A binder at this site has to settle against a surface rich in positive charge and poor in regular structure. Arginine and lysine side chains project from loops and helices, with glycines, a histidine and a little exposed leucine among them, and any polar group that is buried needs a partner to replace the water it loses. The target is Altered inheritance of mitochondria protein 32 from Mucorales, possibly a single domain of it, and the binder is a three-helix miniprotein of 69 residues.

Target sequence: MFRTTTASIFKKSSISRFYSTHQIPFDKKPFPFSRFEACCPDAEAKQAENGFVPCKSHPFPPVLGKKIDMTDPMTRPTSIRHLVGCIGSDAMEWTRAKVEAIPGIMQSIMTTENQWLKENRPQVPGDKIVLATVSERPAVSNKPDVMLFPEFKVFQGVSSSNGVIDHDSSFYHALESIWQNPYNPLPPLEDWQDIKADTVVLVCTHARRDLRCGKLGPLIVDEFNRVIQEKGLQDRVEVWGTSHFGGHKFAGNLIIHQRGLGGHVYGNVRQCHVPAIVDRHIQHGKVIQEIWRGEVTPPSI

Starting binder: MTYKLDNKKSKKENFKIAKEILKKKYGKKVDKITIEDFLDVILDYFLEDGKTTVTEEQIEKLFKEYLSL

In silico complex, binder last:
């Protein structure tokens, strides 16, 4: 069962669907960590535990009057795989708090999974294994594309009939393999293309689900694009807006999928964090502990 | 008005009166679906922050900001 990023916190918090890895001691984490250095170093920024001191170059506009509590333990969606529906920036799904309320790739995946589960009733708890979001990444055709992580593959032009994904496609067969054996490597993904970039950054920009992401997300995307251009990384890194994936209290949310490092969630991100994220995480494979919410995929399955 | 929030209740149950007030005040400018989505969103905000009450003034302030997006 796939998890959507627009699901109500009411139902999910009562089910306890999120895990926190934030409390794992720094020296016990399974991958390299670094400490944050603010983009605008001064005495106050150097003293800030999480580097949350606004700099002159990155003023943060007020959003909903909410303070960010940098001492709150952060949580992440539970998953080892991430499916990303590529629907473009003009899709009707963006007008809704729940993208699955609109006919489209997310609704079709959920409908198809529900039908499969009725017939197969697997004992593996699939819904905590796969994260599903949509993104502003355009599709190649008038049918949606879907990216899959950590495999770094994209299926172009997902077909469905009456809101159900066509069972003849290798897209459906990949989903069925995940539902049947979620911890196993997938069989060869026929008709899927390699994602050419080695890094995909997905920034929550889903305004209708998360008001703070609606204001912050575009600013974070713009700063990523500026820094990536400045460093000549355009061929290695994609940056897209994505639907919300939980953790509104940590607004400034993003996921970085990187070959060889896996998928990682950051929260409490501001524009002034972005140069450090590009330098440390993207260019040097070092996860920044102070803003890290947890792992959403391993490096490989 | 002050609303008591209950994480065991749906958005409709928690915000029934607020929904009707927003529909009366904004219903000619804003469709019902937008109001319903807003109330679902702010309930998640308040409960995740551990709040057990919220005022009508807080809701309307947030609604105006929501519409500006």
């Amino acid at each position: 069962m796939f998890r959507t990023t627009t699901a109500s916190i009411f139902k999910k918090s009562s089910i306890s669907r999120f895990y926190s890895t934030h409390q794992i001691p720094f020296d016990k984490k399974p991958f390299p960590f670094s400490r944050f250095e603010a983009c605008c170093p001064d005495a106050e920024a150097k003293q800030a535990e999480n580097g949350f001191v606004p700099c002159k170059s990155h003023p943060f506009p007020p959003v909903l009057g909410k303070k960010i509590d940098m001492t709150d333990p952060m949580t992440r969606p539970t998953s080892i795989r991430h499916l990303v529906g590529c629907i473009g920036s003009d899709a009707m799904e963006w007008t809704r708090a729940k993208v699955e309320a609109i006919p489209g790739i997310m609704q079709s995946i959920m409908t198809t999974e529900n039908q499969w589960l009725k017939e197969n009733r697997p004992q593996v708890p699939g819904d905590k294994i796969v994260l599903a979001t949509v993104s502003e990444r355009p599709a190649v055709s008038n049918k949606p594309d879907v990216m899959l992580f950590p495999e770094f593959k994209v299926f172009q032009g997902v077909s469905s009939s009456n809101g159900v994904i066509d069972h003849d496609s290798s897209f459906y067969h990949a989903l069925e393999s995940i539902w049947q054996n979620p911890y196993n490597p997938l069989p060869p993904l026929e008709d899927w293309q390699d994602i050419k970039a080695d890094t995909v950054v997905l920034v929550c920009t889903h305004a209708r689900r998360d008001l703070r992401c609606g204001k912050l997300g575009p600013l974070i995307v713009d700063e990523f694009n500026r820094v990536i251009q400045e460093k000549g990384l355009q061929d290695r890194v994609e940056v897209w807006g994505t639907s919300h994936f939980g953790g509104h209290k940590f607004a400034g949310n993003l996921i970085i999928h990187q070959r060889g490092l896996g998928g990682h969630v950051y929260g409490n991100v501001r524009q002034c964090h972005v140069p450090a994220i590009v330098d440390r995480h993207i260019q040097h494979g070092k996860v920044i502990q102070e803003i890290w919410r947890g792992e959403v995929t391993p490096p490989s399955i | 008005m002050t609303y008591k929030l209950d994480n065991k209740k749906s958005k409709k149950e928690n915000f029934k009166i607020a929904k009707e007030i927003l529909k009366k005040k904004y219903g000619k400018k804003v469709d019902k679906i937008t109001i319903e989505d807003f109330l679902d969103v702010i309930l998640d905000y308040f409960l995740e922050d551990g709040k057990t009450t919220v005022t009508e003034e807080q809701i309307e302030k947030l609604f105006k900001e929501y519409l500006s997006l």

All structures and outcomes here are computed, and none has been checked by experiment.

At the start, the binder's second helix runs past target Arg96, Ala97, Arg209 and His248, while its third helix and tail meet target Leu64, Arg208 and Leu211. Each variant carries substitutions in the binder and is compared with the reference, the best design up to that point.

The first variant combines p.Leu47Ile, p.Leu62Phe and p.Glu65Asp. Leu47 has no steady contact, while Leu62 and Glu65 both rest on target Leu64, Glu65 also hydrogen bonding to its backbone. The set is predicted to impair binding. No reliable pose emerges, so a poorer fit around target Leu64 is only a guess.

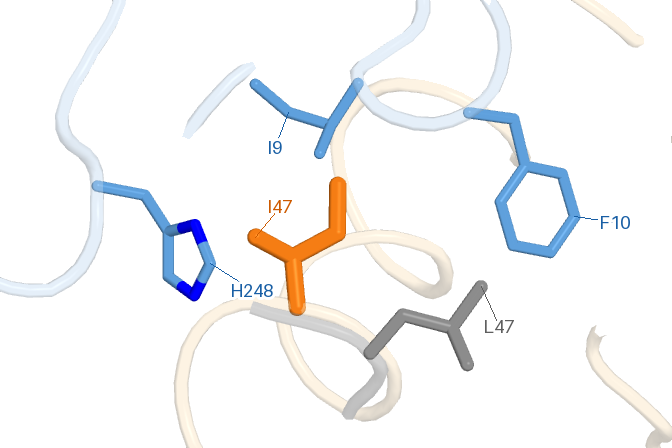
The p.Leu47Ile site, laid onto the earlier pose near target Ile9, Phe10 and His248, with the old side chain gray, the new one orange and target residues blue. The close-ups each come from a single predicted structure, whose polar contacts are dashed; the description keeps to bonds found in a majority of the models.

With p.Asp37Trp and p.Glu65Trp, two acids become large aromatics. Asp37 forms a salt bridge with target Arg96 and a hydrogen bond to the Ala97 backbone, and Glu65 bonds to the backbone of target Leu64. The predicted effect is negative. The binder cannot be placed with confidence, plausibly because tryptophan cannot stand in for a carboxylate in these interactions.

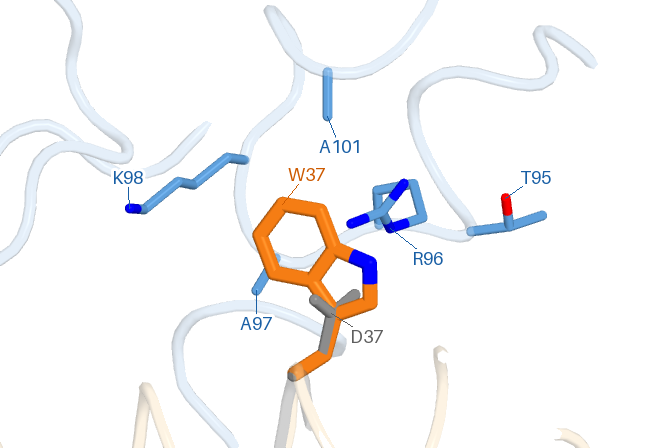
The p.Asp37Trp site, laid onto the earlier pose beside target Arg96, Ala97 and Lys98.

In another pair, p.Glu20Lys alters a first-helix residue with no lasting contact, and p.Leu62Glu replaces a leucine lying against target Leu64. Predicted affinity rises sharply, and this becomes the reference. Neither new side chain touches the target steadily, but the binder shifts: Thr34 hydrogen bonds to target Arg208, Asp40 meets target Lys98, and Tyr45 bonds to the target Arg209 backbone, while Asp49 loses its salt bridge to target Lys66. The gain seems to come from repositioning and cannot be assigned to either substitution.

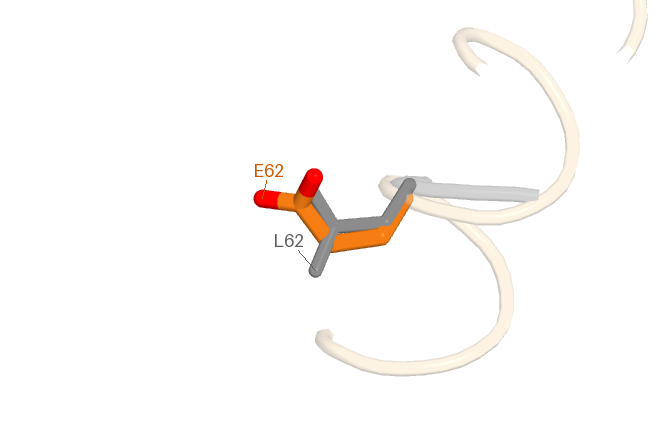
The p.Leu62Glu site, with the old binder laid onto the new pose and no target residue close enough to draw.

Next come p.Asp44Glu, p.Leu47Ile and p.Leu69Phe. Asp44 lies against target Arg209 in a salt bridge, Leu47 is free of the target, and Leu69 touches target Leu211. This variant comes out far behind in the prediction. In a shifted pose, Glu44 keeps the bridge but loses the packing, Phe69 reaches target Leu64 and Leu211, and Glu62 pairs with target Lys66. These contacts do little to explain so large a loss.

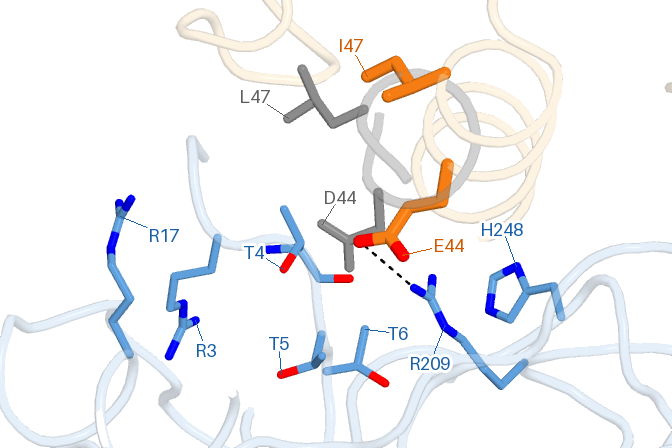
The p.Asp44Glu and p.Leu47Ile sites, with target Arg17, Arg209 and His248.

The substitutions p.Asp6Lys and p.Leu47Val, both at positions without steady contacts, accompany p.Tyr45Asn. Tyr45 leans on target His248 and hydrogen bonds to target Asp210 and the Arg209 backbone. Together they are predicted to improve binding, and all three are carried forward. Asn45 hydrogen bonds to target Arg209 and still touches His248. As the pose moves, Glu36 pairs with target Arg96, Asp37 settles against target Arg208, and Asp44 trades target Arg209 for Lys98. The Thr34 hydrogen bond and a salt bridge from Asp40 to target Lys98 are lost. The smaller residue at 45 may let the helix present its acids better, though its part is not isolated.

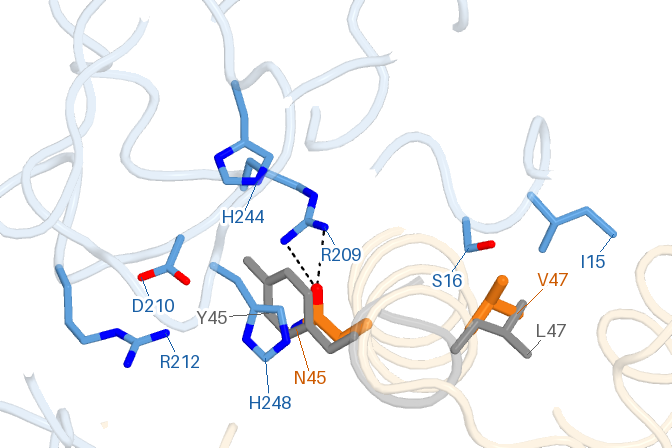
The p.Tyr45Asn and p.Leu47Val sites, with target Arg209, Asp210 and His248.

Two side chains are then shortened by p.Asp44Ser and p.Glu48Asp. Asp44 pairs with target Lys98, and Glu48 lies against target Gly246 and His248, bonding to the Gly247 backbone. The change is predicted to be very damaging. Ser44 hydrogen bonds to target Arg209 and Asp40 takes over the Lys98 bridge, but Asp48 only grazes the target. Aspartate probably lacks the reach to bond with the glycine loop.

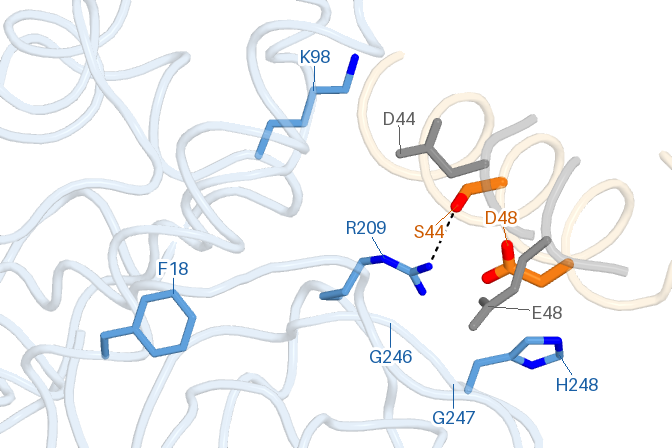
The p.Glu48Asp and p.Asp44Ser sites, with target Lys98, Arg209, Gly247 and His248.

Glutamate enters twice with p.Ile33Glu and p.Asp37Glu. Ile33 rests on target Arg96, while Asp37 bridges target Arg96 and Arg208 and bonds to the Ala97 backbone. Predicted affinity falls steeply, and no dependable pose is found. Charge alone appears insufficient here: the longer acid at 37 may overshoot its partners, or the nonpolar contact at 33 may be missed.

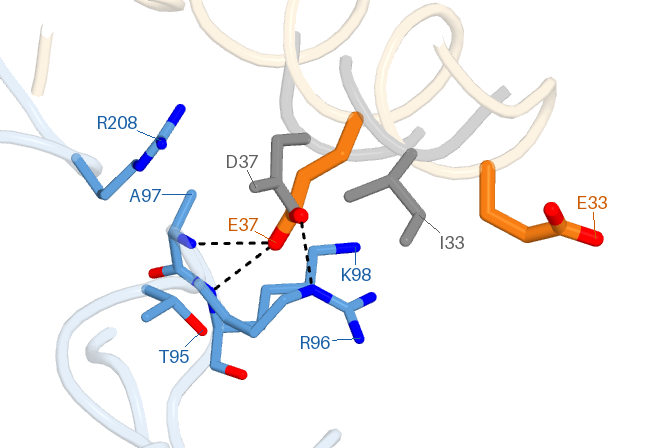
The p.Asp37Glu and p.Ile33Glu sites, with target Arg96, Ala97 and Arg208.

The pair p.Lys11Ile and p.Thr34Lys removes a positive charge close to target Lys98 and replaces a threonine that just brushes target Arg208. It comes out behind in the prediction. Ile11 makes no steady contact, and Lys34 hardly touches the arginine. Any relief at 11 may be outweighed by new repulsion at 34.

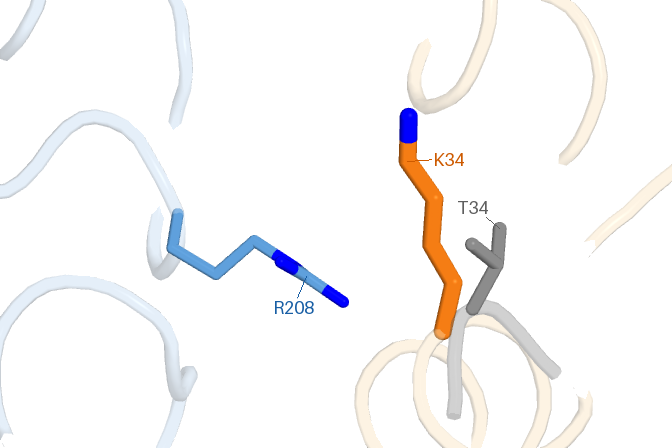
The p.Thr34Lys site beside target Arg208.

With p.Asp40Tyr and p.Glu62Tyr, tyrosines replace one acid that lies against target Lys98 and another with no steady partner. The predicted effect is strongly negative. Tyr40 still meets the lysine and Tyr62 finds no partner. The binder moves, returning Asp44 to target Arg209 but pulling Glu36 from target Arg96 and Asp37 from target Arg208. Added bulk and lost negative charge could both contribute.

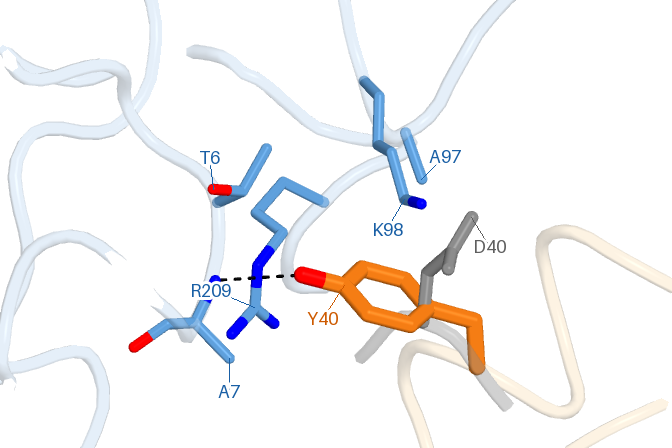
The p.Asp40Tyr site, with target Ala97, Lys98 and Arg209.

A further variant joins p.Asn45Ser, p.Glu48Asp and p.Leu69Thr. Asn45 bonds to target Arg209, Glu48 holds the target's Gly246 to His248 loop, and Leu69 touches target Leu64. The trio is predicted to impair binding severely, and its placement is uncertain. Asp48 again appears in a large predicted loss, which supports the argument about reach, although all three side chains shrink.

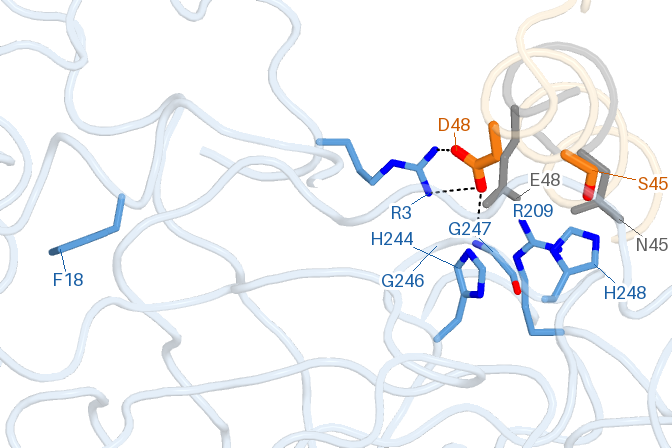
The p.Glu48Asp and p.Asn45Ser sites, with target Arg209, Gly246, Gly247 and His248.

The substitutions p.Asp44Gln, p.Glu65Lys and p.Leu69Met affect, respectively, the salt bridge to target Lys98, a position now without steady contact, and the packing on target Leu64. They are predicted to be tolerated, with about no net change, so the reference stays. Gln44 skims target Arg209 and His244, Lys65 stays unpaired, and Met69 rests on target Leu211. Asp40 picks up target Lys98, suggesting that the acid at 44 is replaceable and pointing further toward Asp48 in the earlier p.Asp44Ser variant.

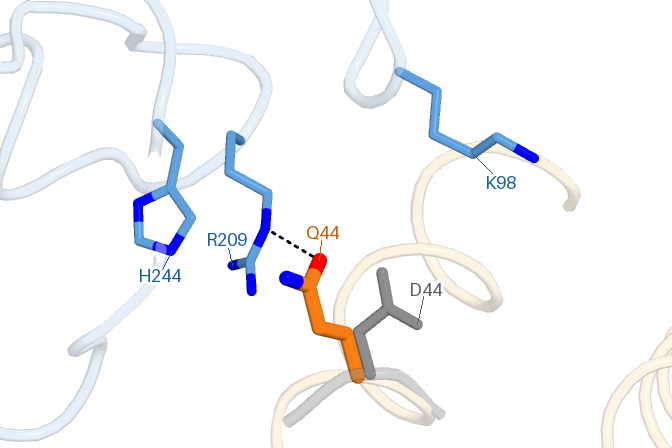
The p.Asp44Gln site, with target Lys98, Arg209 and His244.

Now p.Thr34Lys is paired with p.Gln58Glu. Thr34 is in faint contact with target Arg208, and Gln58 has no steady partner. Predicted affinity falls. Lys34 remains at the edge of the arginine and Glu58 engages nothing, though Leu69 gains contact with target Leu211. Both variants containing Lys34 trail the reference, consistent with repulsion between like charges.

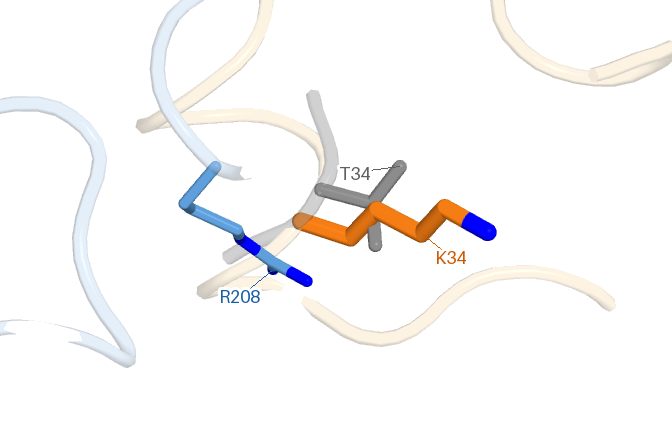
The p.Thr34Lys site, with target Arg208 drawn alongside.

In the following variant, p.Asn14Ala changes a first-helix residue without steady contact, and p.Leu69Tyr replaces the terminal leucine on target Leu64. The combination is predicted to be advantageous and becomes the reference. Tyr69 lies against target Gly65 and Leu211 and hydrogen bonds to the Lys66 backbone, and Glu65 gains a salt bridge to that lysine. Ala14 stays off the target, though it may favor the helix. Tyrosine is the likelier contributor, since it offers both a ring for packing and a hydroxyl that the earlier phenylalanine lacks.

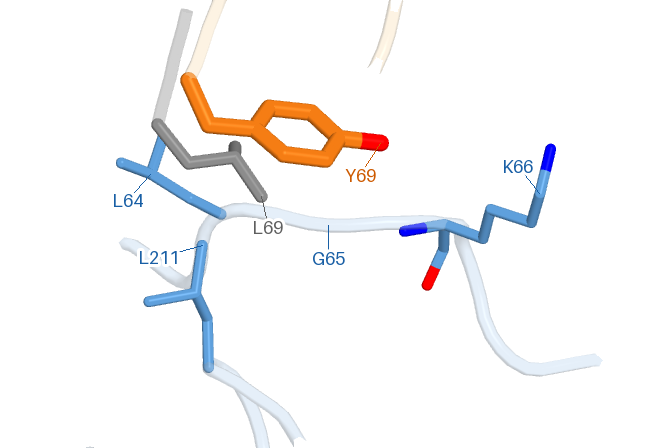
The p.Leu69Tyr site, with target Leu64, Gly65, Lys66 and Leu211.

With p.Lys11Asp and p.Ile33Ser, the charge near target Lys98 is reversed and the side chain resting on target Arg96 is trimmed. The predicted effect is negative. Asp11 finds no partner, and Ser33 only brushes target Arg96 and Arg208. The shifted pose restores the Thr34 hydrogen bond but breaks the links from Glu65 and Tyr69 to target Lys66. Isoleucine may steady the binder by covering the arginine's hydrocarbon stem.

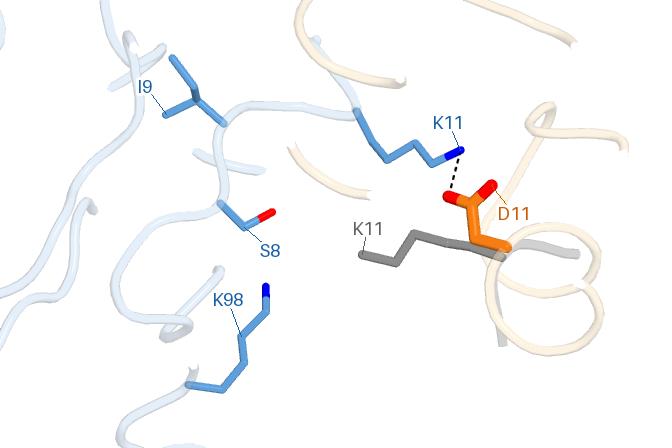
The p.Lys11Asp site, with target Ser8, Ile9, Lys11 and Lys98.

Two acids are neutralized by p.Asp37Leu and p.Asp44Asn. Asp37 engages target Arg96, Ala97 and Arg208, and Asp44 pairs with target Lys98. This design comes out well behind in the prediction, without a trustworthy pose. Because an amide at 44 was tolerated earlier, suspicion falls on Leu37, which can neither pair with arginine nor hydrogen bond through its side chain.

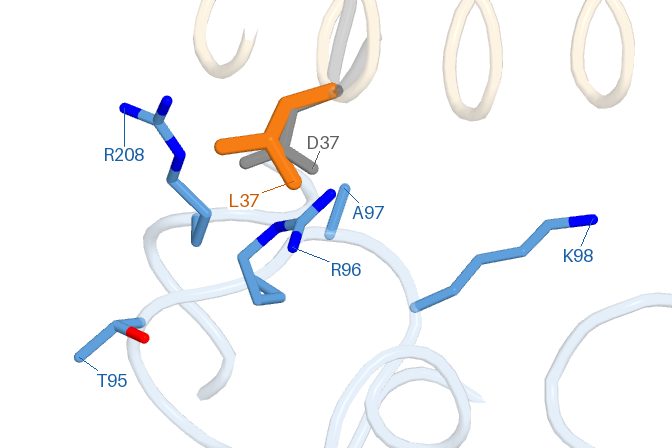
The p.Asp37Leu site, laid onto the earlier pose among target Arg96, Ala97 and Arg208.

The pair p.Lys6Ile and p.Lys11Arg changes a loop lysine with no steady contact and the lysine near target Lys98. Predicted affinity is essentially unchanged, and the reference is kept. The pose shifts, Ile6 remains uninvolved, and binder Arg11 sits near the target's own Lys11. One like-charge neighbor has been exchanged for another, which may explain the even result.

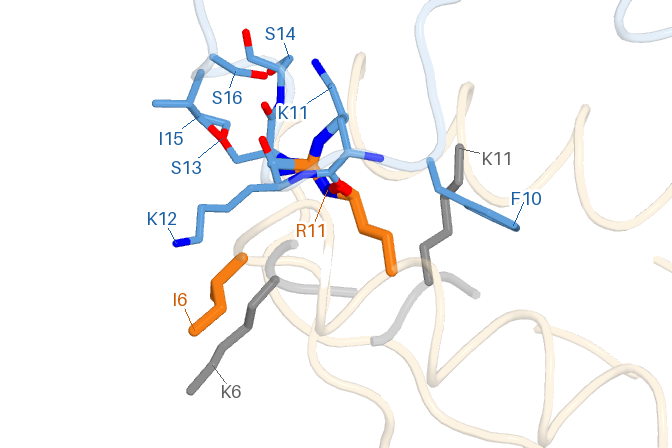
The p.Lys11Arg and p.Lys6Ile sites beside the target stretch from Phe10 to Ser16.

Aromatics enter the same region with p.Asn7Trp and p.Lys11Tyr. Asn7 has no steady contact, and Lys11 lies near target Lys98. The pair is predicted to impair binding greatly. Neither ring finds a lasting partner, and the binder moves, separating Glu36 from target Arg96, Asp37 from target Arg208 and Glu62 from target Lys66. The cost seems indirect, and the contacts do not show what drives the movement.

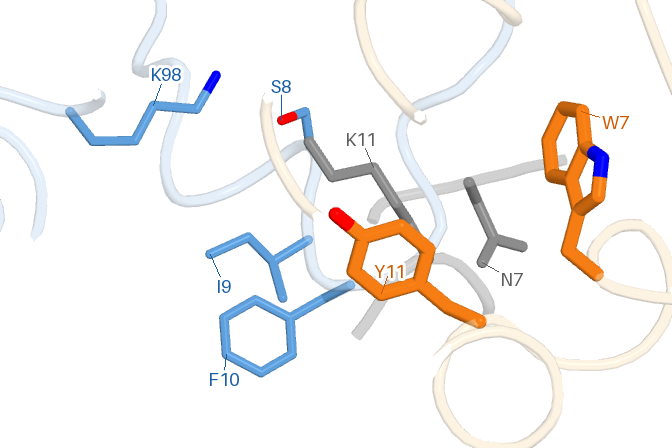
The p.Lys11Tyr and p.Asn7Trp sites, with target Ser8, Ile9, Phe10 and Lys98.

The best design overall carries p.Asp6Lys, p.Asn14Ala, p.Glu20Lys, p.Tyr45Asn, p.Leu47Val, p.Leu62Glu and p.Leu69Tyr. It comes out far ahead of the start in the prediction, with a confidently modelled interface.

Final binder: MTYKLKNKKSKKEAFKIAKKILKKKYGKKVDKITIEDFLDVILDNFVEDGKTTVTEEQIEKEFKEYLSY

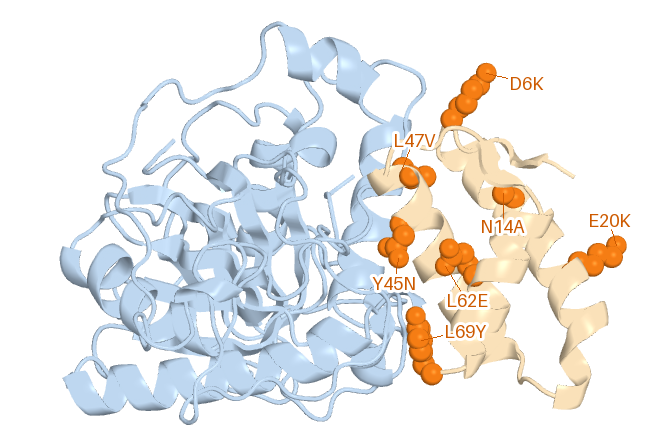
The final complex, with the target pale blue, the binder pale orange and the side chains that differ from the start as orange spheres.

For this target, the predictions favor a helix of precisely placed acids, with the caution that no substitution was tested alone. Binder Asp37 is central, pairing with target Arg96 and Arg208 and bonding to the Ala97 backbone, while Glu36 and the nonpolar Ile33 also engage Arg96. Asp40 and Asp44 share target Lys98, and 44 appears able to take glutamine. Val41 rests on target Arg209, and a compact amide at 45 bonds to it. Position 48 seems to need the length of glutamate to reach the target's Gly247 and His248 backbone, with Asp49 also bonding to that histidine. On the third helix, Glu62 and Glu65 pair with target Lys66, and a terminal tyrosine adds packing on target Gly65 and Leu211 and a backbone hydrogen bond.

The predictions weigh against replacing Asp37, shortening Glu48, making 33 polar, placing lysine at 34, and adding aromatics at 40 and 62 or at 7 and 11. Removing the like charge at 11 brings no predicted gain in any combination tried. Whole-binder placement also deserves attention, since substitutions with no steady contact of their own can accompany large changes in predicted binding.